Engineer: The target is a transcriptional repressor from Streptosporangiales.

Target sequence: MIGRVASLVTRRIVEGCGSGHLGLEFAARAGRDEHTRQVLTPMRRDQREGAARSIAEVAERTGVRPAVDLHQAALILHCLTNGLVNEHIANPEAVDAEAVERALTAVLTCLLPPPPSDDPPRS

Starting binder: MKKLTEKEIEKLAKELAEWFLQQMYVFLMIPAVFFGVDEKDAEKKGEEYKKEAEKKLLKKFRKANKQ

Here is the predicted structure of the unmutated complex.
């Protein structure tokens, strides 16, 4: 259920394992440091492939039809999650748990609409 | 130019693995929720992903540091 996914991801973002700043730091480091670039490049490729495969598996087994192609859905969710982490860290009172969860719910609902068995609010 | 100490490599690998889990977390929770996996098992799958990433990062950074 989309609402449950949004809740779980929101909790991780706001209750914070404290890793939000690391993305920008490691992107900058990869630009200057071949060691870090050589390590990160193949692992980031594996992440992109794993993300698309996760969505494909859900579509295949449940009949959910992603609204866009799989790599685009993965990219959108990746960018949204990163953006929400950064915005929450920078401004936790304005981008609080409720704001984060609403954003995730809205985007997940658009990308993973309910199966054709007809929800009352059809997208 | 300063080599990374073993302690610095371990810290870097741990932090990057956590960041990788943060990046992948939504993609682990989507199938877990849709397939009815309980929250405890879904979190365990996340921790397993992080541990595998950390092992791979340690190996790669140790190899790179020998240069």
């Amino acid at each position: 259920m989309i609402g449950r996914v949004a809740s779980l991801v929101t909790r991780r973002i706001v209750e914070g394992c404290g890793s939000g700043h690391l993305g920008l730091e490691f992107a900058a480091r990869a630009g200057r440091d071949e060691h870090t670039r050589q390590v990160l490049t193949p692992m980031r490729r594996d992440q992109r492939e794993g993300a698309a495969r996760s969505i494909a598996e859900v579509a295949e087994r449940t009949g959910v039809r992603p609204a866009v192609d799989l790599h685009q859905a993965a990219l959108i969710l990746h960018c949204l999650t990163n953006g929400l982490v950064n915005e929450h860290i920078a401004n936790p009172e304005a981008v609080d748990a409720e704001a984060v969860e609403r954003a995730l719910t809205a985007v997940l609902t658009c990308l993973l609409p309910p199966p054709p068995s007809d929800d009352p609010p059809r997208s | 130019m300063k080599k990374l100490t073993e302690k610095e490599i371990e810290k870097l690998a741990k932090e990057l693995a956590e960041w990788f889990l943060q990046q992948m977390y939504v993609f682990l929770m989507i199938p877990a929720v849709f397939f009815g996996v309980d929250e405890k098992d879904a979190e365990k799958k996340g921790e397993e992903y992080k541990k595998e990433a950390e092992k791979k990062l340690l190996k790669k950074f140790r190899k790179a540091n020998k240069q």

Analyst: Every structure and binding outcome here is computed, and none is measured.

Engineer: The first trial changes the binder's first helix: F to S at position 20, Y to L at 25 and M to L at 29. F20 lies against target L40, M43 and Q47, Y25 against L8, V9 and R12, and M29 against L8. Would these replacements strengthen the grip?

Analyst: No, the predicted grip weakens. S20 only hydrogen-bonds to target Q47, and L25 keeps just R12, though L29 adds V9. Losing two rings probably costs buried surface. The starting binder remains the template, our best design so far.

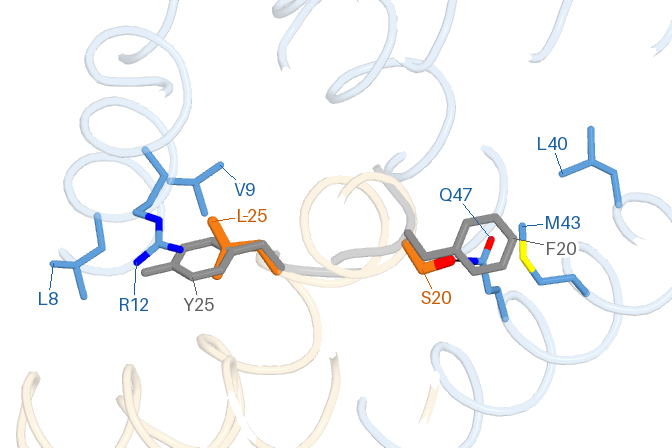
F to S at 20 and Y to L at 25 (old side chains gray, new orange), with target L8, V9, R12, L40, M43 and Q47 (blue). The close-ups each come from a single predicted structure, whose polar contacts are dashed; the text goes by what most predictions agree on, which may be fewer bonds.

Engineer: Next are Q to L at position 23, F to H at 27 and I to L at 30. Q23 hydrogen-bonds to target H78 and N82, F27 nestles among A51, I55, A74 and L77, and I30 meets V5, V58 and L112. Can this variant out-bind the template?

Analyst: No, it ties in the predictions. L23 trades hydrogen bonds for packing, H27 loses only target A74, and L30 keeps the same partners. Similar shapes may suffice.

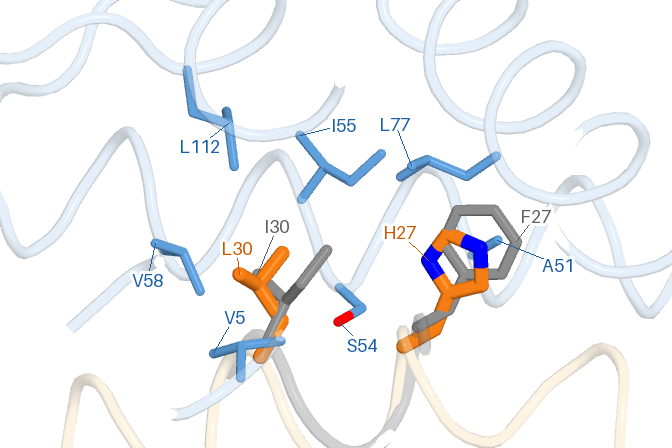
F to H at 27 and I to L at 30, with target V5, A51, I55, V58 and L77.

Engineer: Binder L16 rests on target F26 and L40. Is binding enhanced by L to Y at position 16?

Analyst: No, predicted binding is essentially unaltered. The ring touches the same two residues, apparently adding little. The template stays.

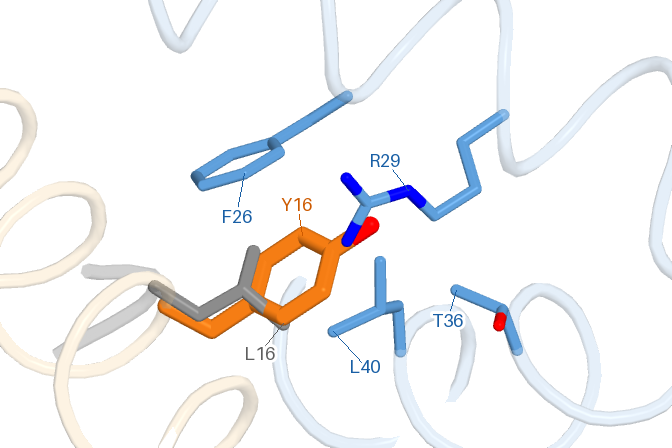
L to Y at 16, with target F26, R29, T36 and L40.

Engineer: Now that replacement comes with M to Y at position 29 and K to R at 60. M29 touches target L8, and K60, in the binder's second helix, touches V39. Would you expect the hold to loosen?

Analyst: No, the modelled hold tightens, and this becomes the template. Y29 spreads over target L8, V9 and R12, hydrogen-bonding to R12. R60 adds P42 and M43, and Y16 bonds to F26's backbone. Since Y16 alone ties, the wider reach at 29 or 60 probably contributes.

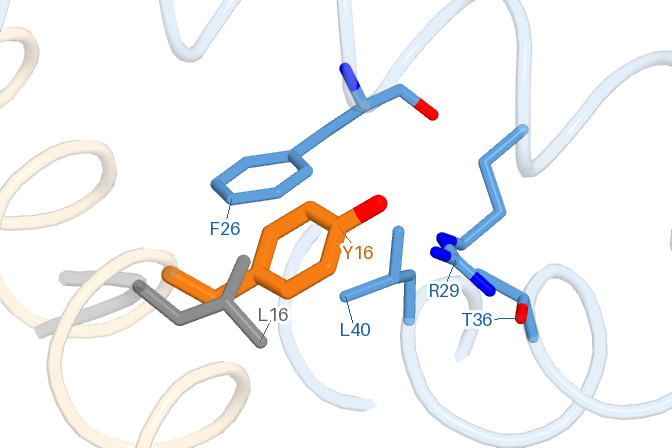
L to Y at 16, with target F26, R29, T36 and L40.

Engineer: I'm weighing W to T at position 19 with P to E at 31. W19 contacts target G23 and R44 and hydrogen-bonds to N82, while P31 touches V58. Is binding better or worse?

Analyst: Neither, it's predicted to be about the same. T19 only grazes the target, but E31 hydrogen-bonds to target S54, and binder Q23 to R44. These bonds might offset the missing ring.

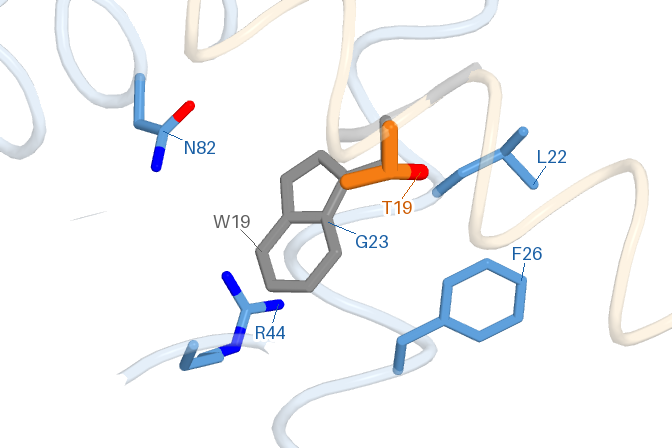
W to T at 19, with target L22, G23, F26, R44 and N82.

Engineer: Binder I30 touches target V5 and L112, and F61 touches V39. Would I to M at position 30 and F to Y at 61 strengthen the grip?

Analyst: No, computed binding stays roughly where it is. M30 exchanges target L112 for I55 and V58, another greasy patch. Y61 adds H35 and a hydrogen bond to T36, without evident benefit.

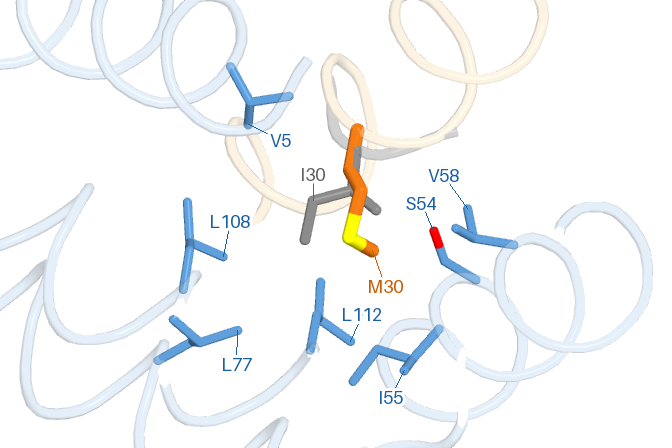
I to M at 30, with target V5, I55, V58 and L112.

Engineer: Take M to S at position 1 and F to W at 61. The binder's M1, in a loop, leans on target H35, and F61 on V39. Can this out-bind the template?

Analyst: Yes, the predictions say it can, so both replacements carry forward. S1 only brushes target D33 and H35, W61 covers T36 and V39, and binder A64 settles against H35. The broader ring is a plausible cause, though neither replacement is tested alone.

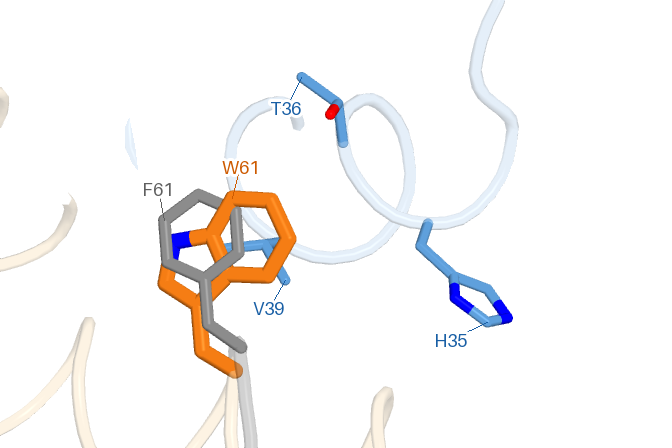
F to W at 61, with target H35, T36 and V39.

Engineer: Binder Y25 lies along target R12 and hydrogen-bonds to it. Is binding enhanced by Y to T at position 25?

Analyst: No, predicted binding is diminished. T25 still touches R12 but loses the bond, and binder E39 loses its salt bridge to target R4. Tyrosine's long reach and flat face probably suit the arginine better.

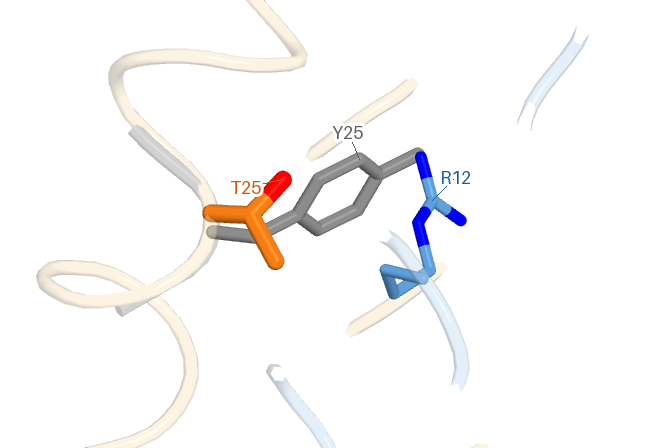
Y to T at 25, with target R12.

Engineer: Would you expect Q to N at position 23 and F to Y at 35 to loosen the hold? Q23 hydrogen-bonds to target H78, and F35 covers E57, V58, R61 and T62.

Analyst: No, the modelled hold is unchanged. N23 bonds to target H78 and N82. Y35 gives up E57 and T62 but bonds to V58's backbone. Both keep similar chemistry, which may explain the tie.

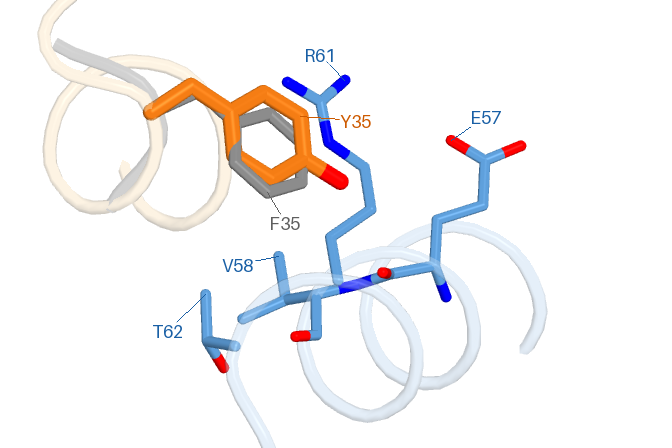
F to Y at 35, with target E57, V58, R61 and T62.

Engineer: Suppose I order Y to E at position 16 with W to F at 19. Y16 sits on target F26 and L40, and W19 on L22, G23 and F26. Better or worse?

Analyst: Neither, the prediction is about the same. E16 keeps both partners, and F19 meets target G23, F26 and R44. This patch seems to accept varied side chains.

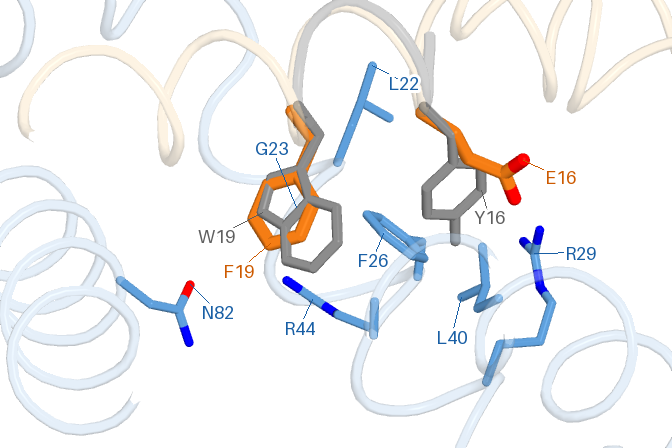
Y to E at 16 and W to F at 19, with target L22, G23, F26, L40 and R44.

Engineer: Next come E to Q at position 15, F to Y at 34 and F to V at 35. E15 touches target L22, F34 sits among M1, I2, V58, T62 and V64, and F35 spans E57, V58, R61 and T62. Would these strengthen the grip?

Analyst: No, the computed grip weakens. Q15 keeps target L22, Y34 trades I2 and T62 for V5, and V35 reaches only R61. A hydroxyl in a largely nonpolar pocket, or the missing ring at 35, could be responsible.

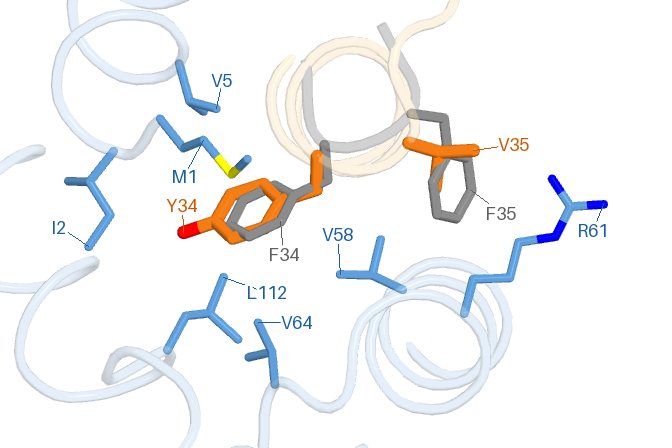
F to Y at 34 and F to V at 35, with target M1, I2, V58, R61 and V64.

Engineer: What about F to L at positions 20 and 34, plus K to E at 56? F20 contacts target L40, M43, R44 and Q47, F34 fills that pocket, and K56 touches M43. Can this out-bind the template?

Analyst: No, it's predicted to fall far short. L20 retains target M43 and a backbone bond to Q47, L34 retains only V58, and E56 still touches M43. Lost packing at both aromatic sites is the likely cause, although the charge reversal may contribute.

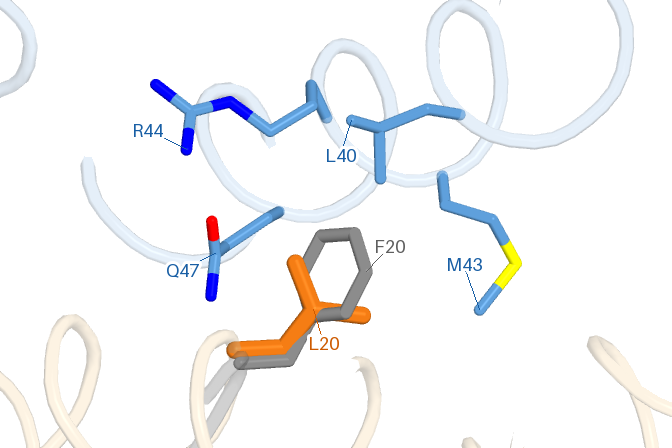
F to L at 20, with target L40, M43, R44 and Q47.

Engineer: Is binding enhanced by F to L at position 34 alone, where the ring meets target M1, I2, V58, T62 and V64?

Analyst: No, predicted binding is diminished, though less severely. L34 reaches only target M1 and V58, so it probably underfills the pocket. The previous trial's extra loss points to position 20, 56 or both.

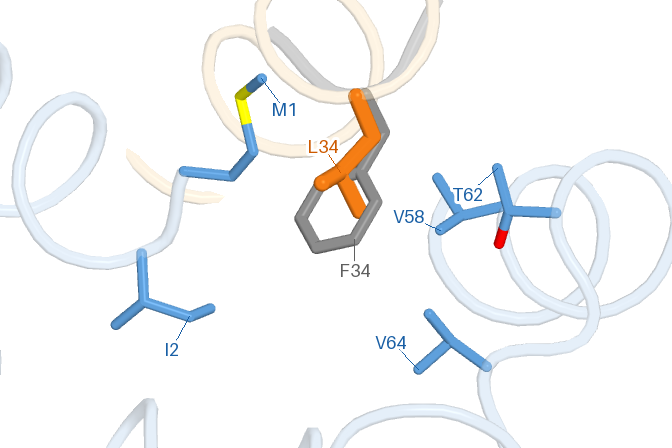
F to L at 34, with target M1, I2, V58, T62 and V64.

Engineer: Binder A64, late in the second helix, touches target H35. Would you expect A to S at position 64 to loosen the hold?

Analyst: No, the computed hold is unchanged. S64 hydrogen-bonds to H35, perhaps merely replacing a bond to water.

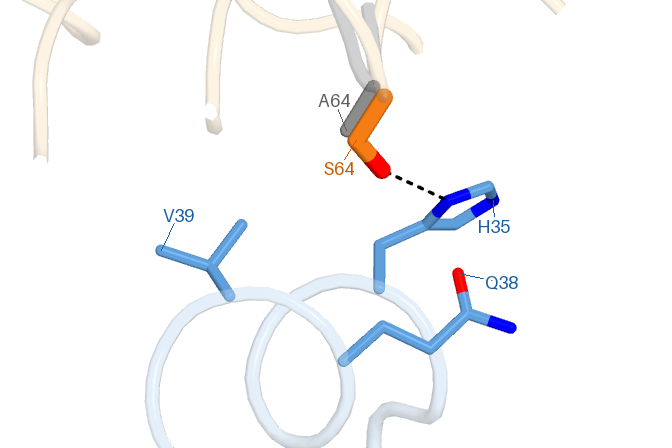
A to S at 64, with target H35, Q38 and V39.

Engineer: I'm considering S to D at position 1, F to M at 27 and E to D at 39. S1 skims target D33 and H35. F27 contacts A51, I55, A74 and L77, with a backbone bond to S54. E39 pairs with R4 and touches L8. Better or worse?

Analyst: Worse, predicted binding drops. D1 has no lasting contact, D39 keeps both partners, and M27 holds only target A51. Binder Y25 also loses its bond to target R12. Histidine at 27 preserves most packing in an earlier tie, so a ring may matter there.

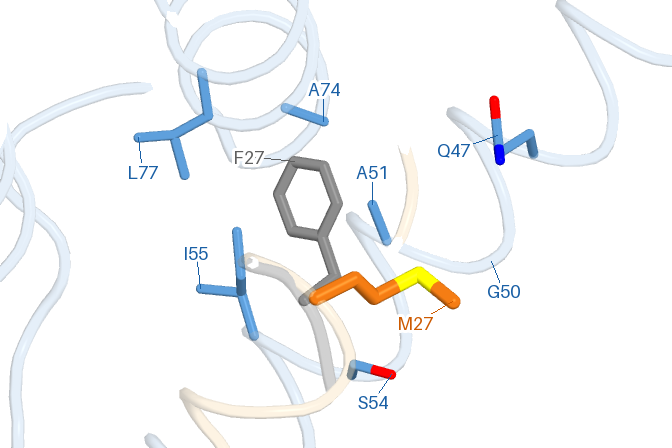
F to M at 27, with target A51, S54, I55, A74 and L77.

Engineer: Now take E to Q at position 15, Y to I at 16 and Y to K at 29. E15 touches target L22, Y16 touches F26 and L40, and Y29 covers L8, V9 and R12. Would these strengthen the grip?

Analyst: No, the modelled grip weakens. Q15 shifts to target F26, I16 keeps its partners, and K29 retains only L8. I suspect position 29, which loses coverage and brings positive charge near target R12, but it isn't isolated.

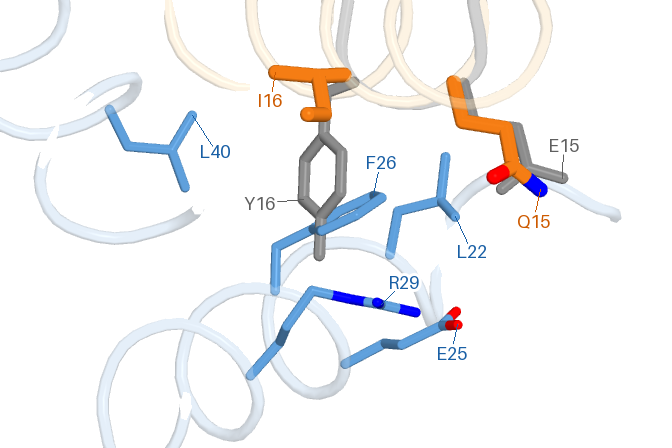
Y to I at 16 and E to Q at 15, with target L22, E25, F26 and L40.

Engineer: Binder Q23 rests against target H78 and hydrogen-bonds to it. Can Q to E at position 23 out-bind the template?

Analyst: Yes, it can in the predictions, and it becomes the template. E23 forms a salt bridge with target R44, hydrogen-bonds to Q47 and N82, and stays against H78. Binder Y16 gains target M43 and Q47, while F20 loses L40, M43 and R44. The charge probably matters, since the variants with neutral leucine or asparagine here only tie.

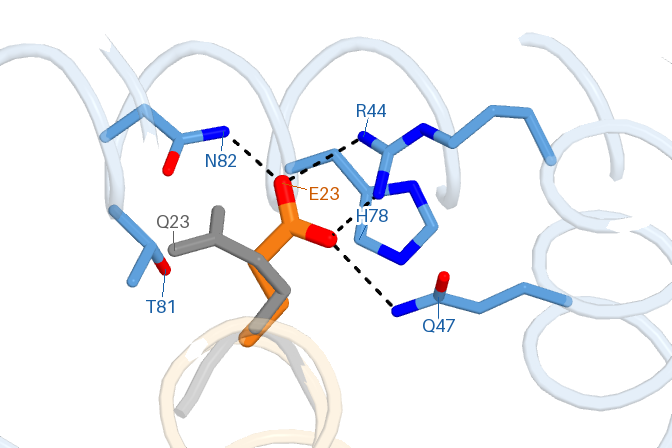
Q to E at 23, with target R44, Q47, H78 and N82.

Engineer: Which design is best overall?

Analyst: That last one, predicted to bind far better than the start, with a confidently modelled interface. It carries S1, Y16, E23, Y29, R60 and W61.

Final binder: SKKLTEKEIEKLAKEYAEWFLQEMYVFLYIPAVFFGVDEKDAEKKGEEYKKEAEKKLLKRWRKANKQ

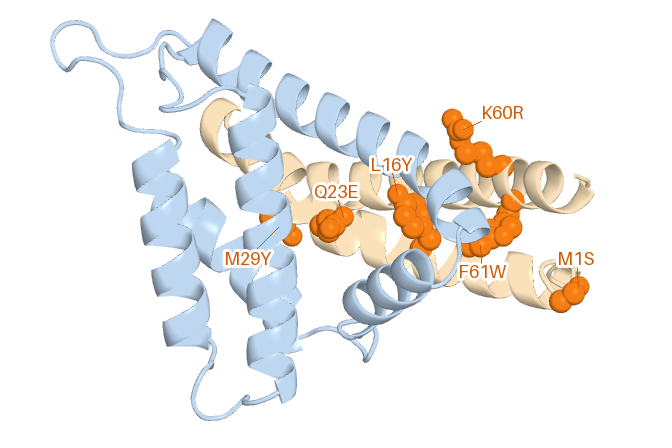
The final complex, target pale blue and binder pale orange, with side chains that differ from the start as orange spheres.

Engineer: What does this target want from a binder?

Analyst: The predictions favor an aromatic-rich first helix with a well-placed acid. Single replacements give the clearest support: binder F34 in the pocket around target I2 and V58, Y25 against R12, and E23 beside R44.

Grouped replacements suggest keeping rings at binder positions 20, 27, 29 and 35, with a nonpolar side chain at 30. In the second helix, R60 and W61 belong to improved designs and cover the target around T36, V39 and M43. Positions 16, 19 and 64 appear tolerant.

The predictions argue against shrinking the rings at 25 and 34, and less certainly against lysine at 29 or smaller side chains at 20 and 35. An extra hydrogen bond alone is no assurance of better predicted binding.